Antibody Fv variants against a carrier domain-containing protein

The target was a carrier domain-containing protein: MDKAAFFAAIAEILEVDGSGLTGEENVRDIGNWDSLSVISFVAMVDSDLGRIVDGEKLKSAVTLNDLAAVAGL

The starting Fv, numbered sequentially along each chain, was: VH: EVQLVQSGAEVKKPGSSVKVSCKASGGALYFSLLSWVRQAPGQGLEWMGAILILLDKANYAQKFQGRVTITADESTSTAYMELSSLRSEDTAVYYCARLMLLVKSGTYWGQGTLVTVSS VL: NFMLTQPHSVSESPGKTVTISCTRSSGSIGSNNVQWYQQRPGSAPTTVIYENNKRPSGVPDRFSGSIDSSSNSASLTISGLKTEDEADYYCQSLDLEILYSIFGGGTKLTVL

Folding the sequences together gives this model.
Amino acid sequence: MDKAAFFAAIAEILEVDGSGLTGEENVRDIGNWDSLSVISFVAMVDSDLGRIVDGEKLKSAVTLNDLAAVAGL
Amino acid sequence: EVQLVQSGAEVKKPGSSVKVSCKASGGALYFSLLSWVRQAPGQGLEWMGAILILLDKANYAQKFQGRVTITADESTSTAYMELSSLRSEDTAVYYCARLMLLVKSGTYWGQGTLVTVSS
Amino acid sequence: NFMLTQPHSVSESPGKTVTISCTRSSGSIGSNNVQWYQQRPGSAPTTVIYENNKRPSGVPDRFSGSIDSSSNSASLTISGLKTEDEADYYCQSLDLEILYSIFGGGTKLTVL
């Protein structure tokens, strides 16, 4: 999974339009980064990338690029 | 194995507060939804509130809003429930319950803590 | 703001099948995950079903859960009833978006 596909997956979780995403966006400015979004993200990284998210890194994540690094991209 | 061990039984006077602890093992508490549920004698289960520890986000049942506070200390893997302005109707067994977000296992329950409120 | 309604009690003979209902008063039963808990006298609850129809490790496959949108209800089905299944059973609806939960009133299962 490349970064463009990853950003599209995040936009799907947030139920927003994923066009024009650069990775520098604050995830909270794009959509609702709520408990359901976080759970969906953790599930997606496990299911699609075969990785267990590092909780410390996820807690400190701000941008889409931060989330990509949490996913090991 | 996942376990939740709660603090011991307490006897309280009306108007006081109680703080019940819940120590978790088995995986980081960080990825948990931790709930508090009580059961008065002969009654059913009553949800009090929960905290999603990763987001430090809590919500409470309206009945307890303003009297209950749920917190967690990740460094000790311990969650807490504090209930203030106690009255006799608060006599119950108080349970912590843990939903682990990374593990498909359902909810784990603590052993319960009896809180008796009497004059 | 909704309620979950369970029958107060059900009974059935060993070896038979029982179904315990959990009916949601407003909104869709499928909007939130439904859990089922078993509570034996003097004990803490234990999970027998999570995410509508999944069993935790160690729960026998004679326990099953289902959702029915037409009756707006969840069901716990226990086949091959054993005397050890005699307990109180609670359904729970869990909303992970707002971190809110509601329990049904509980059902006492008697195995005669």

All structures and effects on binding here are computed predictions, not measurements.

Light-chain L96Q ranked lower than the starting design. The leucine had rested against target I39 while its backbone hydrogen-bonded to target S35. The variant could not be placed reliably, so the loss of a hydrophobic contact is only a plausible explanation.

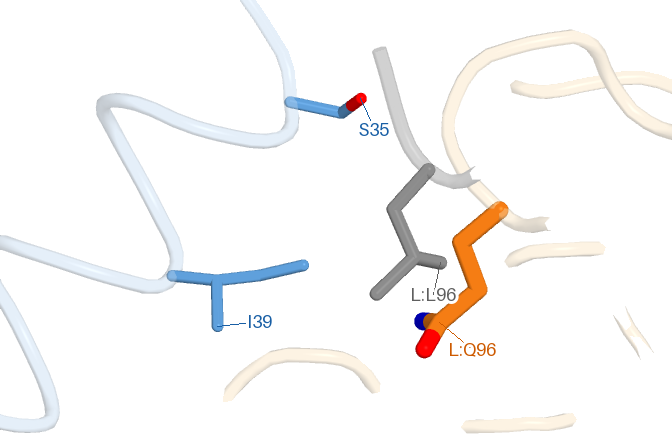
Light-chain L96Q beside target S35 and I39, with the old side chain gray, the new one orange and target residues blue. Dashes in these pictures mark polar contacts in a single prediction; the text follows the consensus of the predictions, so the two can differ.

Light-chain E97R increased predicted affinity greatly and became the current lead. Glutamate had put a negative charge next to target D34, whereas arginine formed a salt bridge with it and kept the contact with target L36. Turning repulsion into attraction probably drove the gain. Nearby, heavy-chain K57 gained a hydrogen bond to target S35, and the backbone bond from light-chain L96 moved from target S35 to L36.

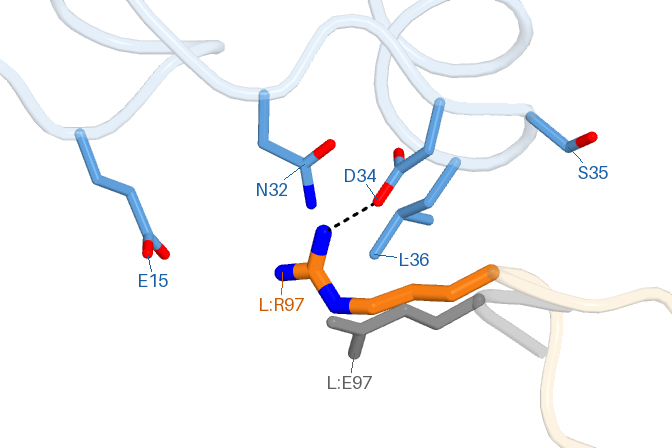
Light-chain E97R with target E15, D34, S35 and L36.

Heavy-chain Y30K with L102Y was expected to hurt binding. Lysine gave up the tyrosine's hydrogen bond to the target G55 backbone and only grazed E56. The new Y102 kept target V42 and D46 and reached I52, so the more visible loss was at position 30, though either edit could have contributed.

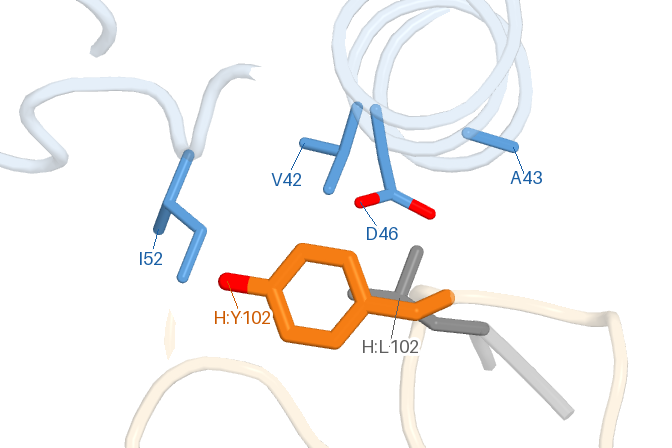
Heavy-chain L102Y among target V42, A43, D46 and I52.

Heavy-chain Y30H with L102D ranked far below the current lead. Histidine preserved the hydrogen bond to target G55 but not the packing. Aspartate lost target V42 and sat at the edge of D46, suggesting a penalty for putting an acid near another acid in place of a hydrophobic contact.

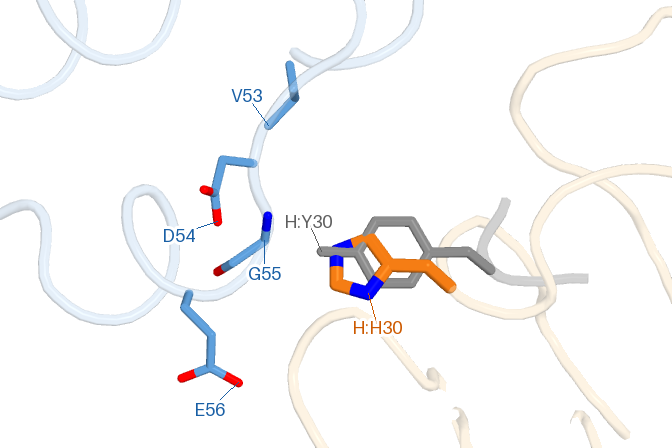
Heavy-chain Y30H beside target V53, D54, G55 and E56.

With heavy-chain L54H and D56Y, the modelled interface deteriorated. Histidine found a hydrogen bond to the target W33 backbone, while the tyrosine made no consistent contact. The antibody shifted on the target, and heavy-chain Y30 lost its hold on target G55.

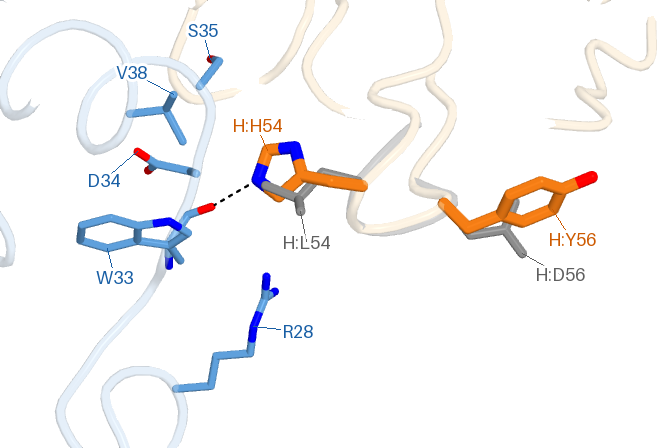
Heavy-chain L54H and D56Y near target W33, S35 and V38, with the old binder laid onto the new pose.

Light-chain L99H decreased predicted affinity sharply. Leucine had lain against target S35. Histidine hydrogen-bonded to that serine instead, and the bond from heavy-chain K57 disappeared. The new polar contact may simply have displaced an existing one while sacrificing packing.

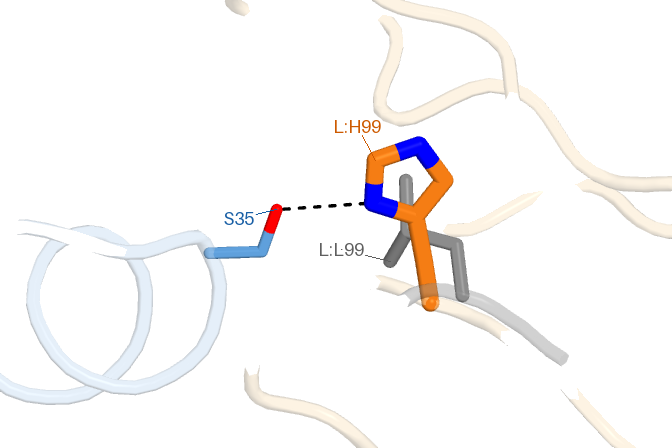
Light-chain L99H next to target S35.

Heavy-chain L54T with L55K was expected to reduce affinity substantially. L55 had contacted target V38, and L54 had lain loosely near V38, V42 and L58. No dependable binding arrangement emerged, perhaps because polar and charged side chains suited this hydrophobic patch poorly.

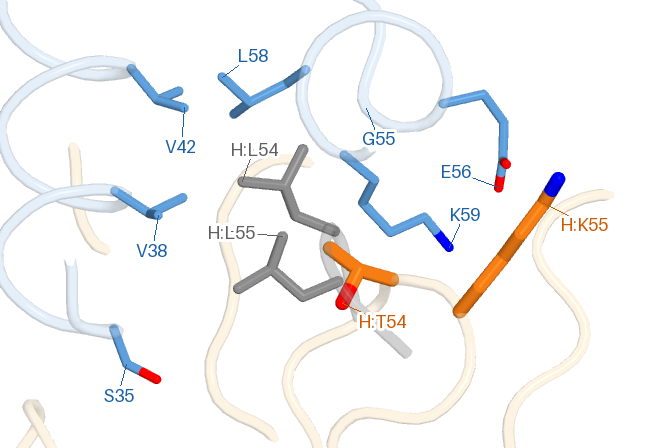
Heavy-chain L54T and L55K laid onto the earlier design's pose, near target V38, V42, L58 and K59.

Heavy-chain L102E ranked much lower. Glutamate left target V42 and D46 for I52, and the hydrogen bond from heavy-chain K57 to target S35 was lost. This lone edit showed that position 102 mattered in itself, probably because leucine could cover V42 without bringing a negative charge toward D46.

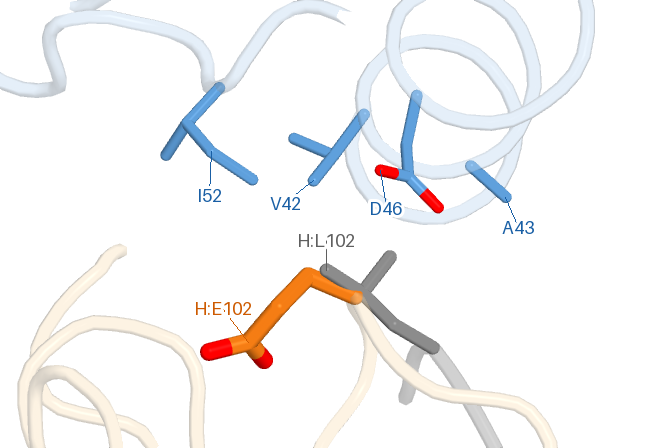
Heavy-chain L102E with target V42, A43, D46 and I52.

Light-chain R97W with L99I was expected to hurt binding badly. Tryptophan could not reproduce the salt bridge to target D34, and isoleucine changed the shape that had fitted against target S35. The predicted complex was too uncertain to show what either new residue did.

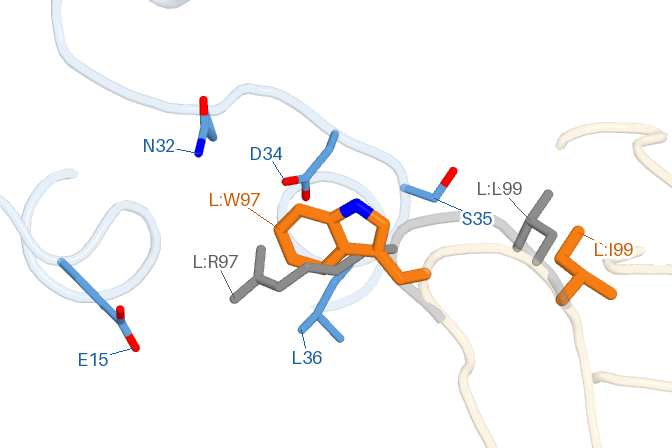
Light-chain R97W and L99I near target D34, S35 and L36.

Heavy-chain L54I with L101F improved the modelled interface, and both edits joined light-chain E97R in the current lead. Isoleucine settled against target G55, which leucine had only brushed, although heavy-chain Y30 lost its packing there. Phenylalanine kept the contact with target I39. Both sites stayed hydrophobic, so better shape fit is a reasonable inference, but neither edit can be credited alone.

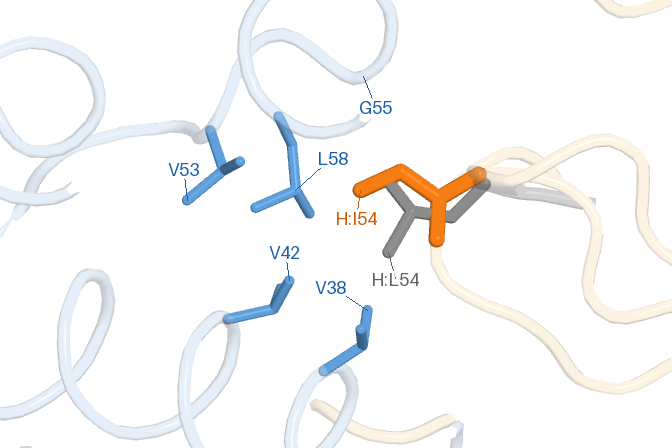
Heavy-chain L54I among target V38, V42, V53, G55 and L58.

Heavy-chain Y30G with light-chain R97N ranked lower than the updated lead. Glycine lost the hydrogen bond to target G55. Asparagine still touched target L36 but had no salt bridge to D34, so each edit removed a polar anchor.

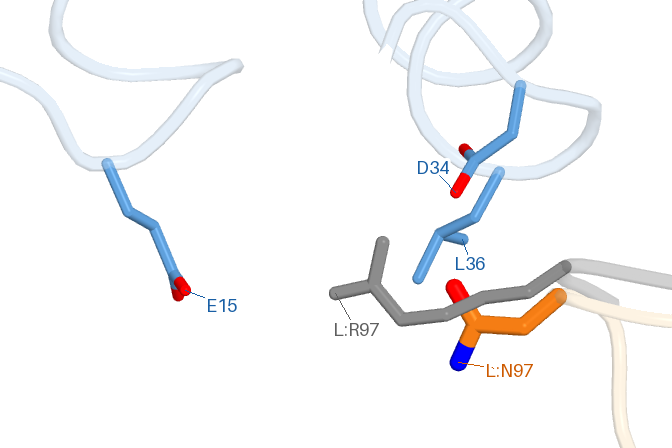
Light-chain R97N with target E15, D34 and L36.

Heavy-chain L52S with L102R caused a large drop in predicted affinity. Serine lost target I39 and scarcely reached S35, while arginine traded target A43 and D46 for V42 and I52. The antibody shifted, and no salt bridge to D46 formed despite the opposite charge.

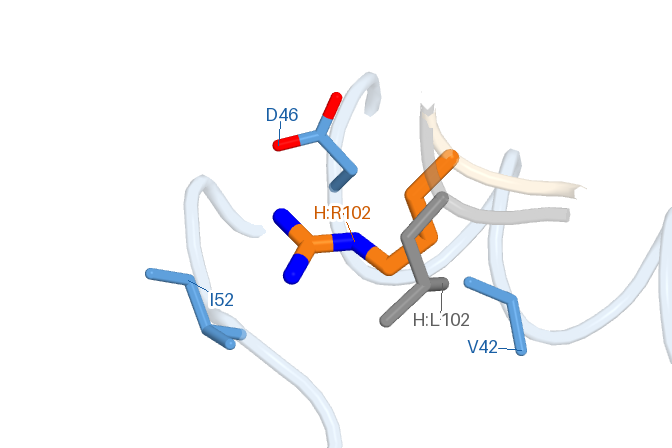
Heavy-chain L102R near target V42, D46 and I52, with the old binder laid onto the new pose.

With light-chain L96M and R97N, the modelled interface deteriorated markedly. Methionine retained target I39 but lost both the packing and the backbone hydrogen bond with L36. Asparagine again dropped the salt bridge to target D34, so the pair probably loosened the light chain's grip on this stretch.

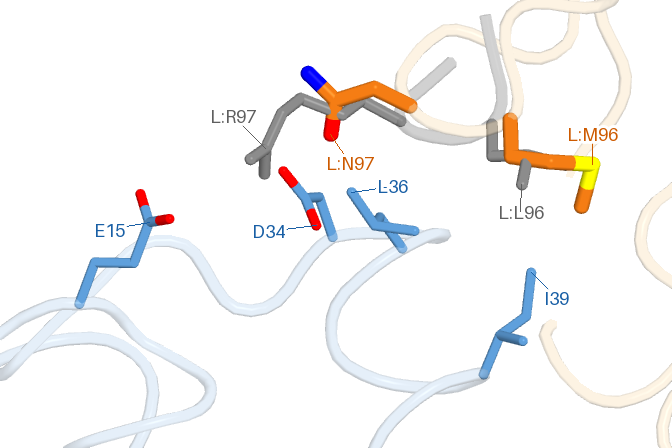
Light-chain L96M and R97N beside target E15, D34, L36 and I39.

Heavy-chain I54S with F101V ranked far lower. The side chains that had met target G55 and I39 both became smaller. They may have left the interface underfilled, but there was no trustworthy placement to confirm it.

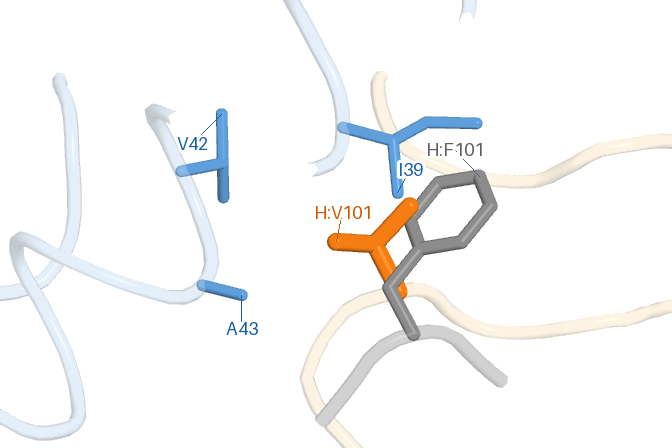
Heavy-chain F101V near target I39, V42 and A43.

Heavy-chain L33V with S105T was expected to enhance affinity, and both edits entered the current lead. Neither original residue had contacted the target consistently. Valine just reached target I39, and threonine still made no steady contact. Light-chain R97 gained a backbone hydrogen bond with target S35, so the effect may have been indirect; the edited residues' own contacts did not explain it.

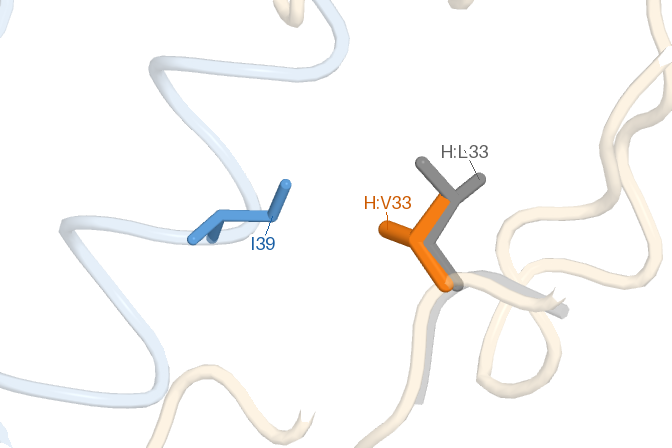
Heavy-chain L33V beside target I39.

Heavy-chain I54Y with L102W decreased predicted affinity greatly. Tyrosine exchanged target V42, V53 and G55 for V38, L58 and K59, hydrogen-bonding to the L58 backbone, and tryptophan lost target A43. Heavy-chain Y30 also lost its bond to target G55, and heavy-chain F31 left target I52, suggesting that the bulky rings disturbed their neighbours.

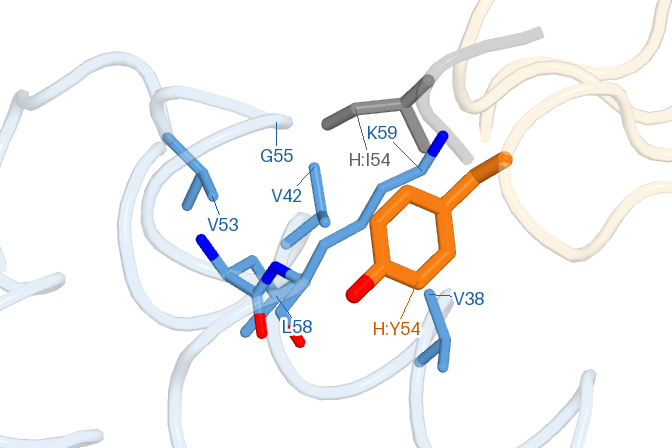
Heavy-chain I54Y among target V38, V42, V53, G55, L58 and K59.

Heavy-chain L55V with light-chain R97W was expected to reduce affinity. Valine kept the leucine's contacts with target V38, L58 and K59. Tryptophan preserved the packing and backbone bond but not the salt bridges, which arginine by then made with both target E15 and D34. The missing charge was the likelier cause.

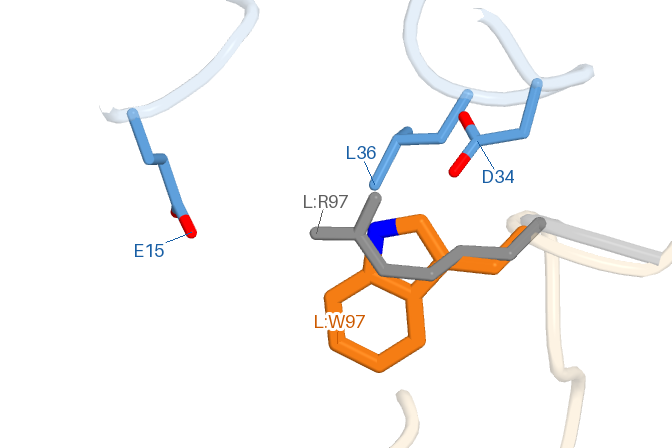
Light-chain R97W with target E15, D34 and L36.

Heavy-chain I54L with light-chain R97N ranked far below the current lead. Leucine kept target G55 but lost V42 and V53. Asparagine offered a neutral hydrogen bond to target D34 in place of the salt bridges, and lost the backbone bond with S35.

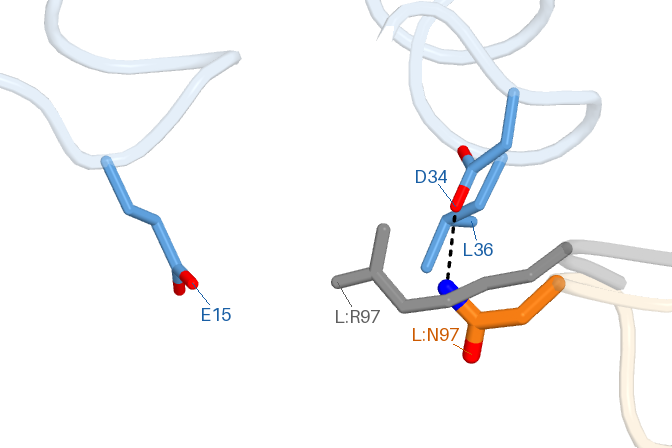
Light-chain R97N beside target E15, D34 and L36.

The best design carried light-chain E97R and heavy-chain L33V, L54I, L101F and S105T. It ranked far above the start, with a confidently predicted interface.

Its sequence was: VH: EVQLVQSGAEVKKPGSSVKVSCKASGGALYFSVLSWVRQAPGQGLEWMGAILIILDKANYAQKFQGRVTITADESTSTAYMELSSLRSEDTAVYYCARLMFLVKTGTYWGQGTLVTVSS VL: NFMLTQPHSVSESPGKTVTISCTRSSGSIGSNNVQWYQQRPGSAPTTVIYENNKRPSGVPDRFSGSIDSSSNSASLTISGLKTEDEADYYCQSLDLRILYSIFGGGTKLTVL

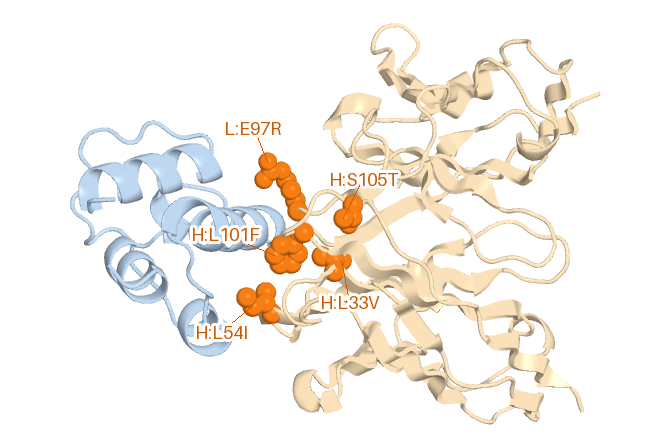
The whole final complex, with the target pale blue, the binder pale orange and side chains that differ from the start as orange spheres.

Against this target, the predictions favored a hydrophobic centre with well-placed polar anchors. Heavy-chain F31, L52, I54, L55, F101 and L102, together with light-chain L96, covered the surface formed by target L36, V38, I39, V42, A43, I52, V53 and L58. Medium aliphatic side chains did best at heavy-chain 54 and 102, while 101 accommodated a ring. The clearest polar preference was for arginine at light-chain 97, facing target E15 and D34. The favored design also kept heavy-chain Y30 bonded to the target G55 backbone, and heavy-chain K57 bonded to target S35, with light-chain L99 against the same serine.

The predictions argued against an acidic or neutral residue at light-chain 97, polar replacements for light-chain L96 and L99, and charged or small polar residues in the hydrophobic centre. Large aromatics at heavy-chain 54 and 102 also fared poorly, although that evidence, like much of the rest, came from paired edits.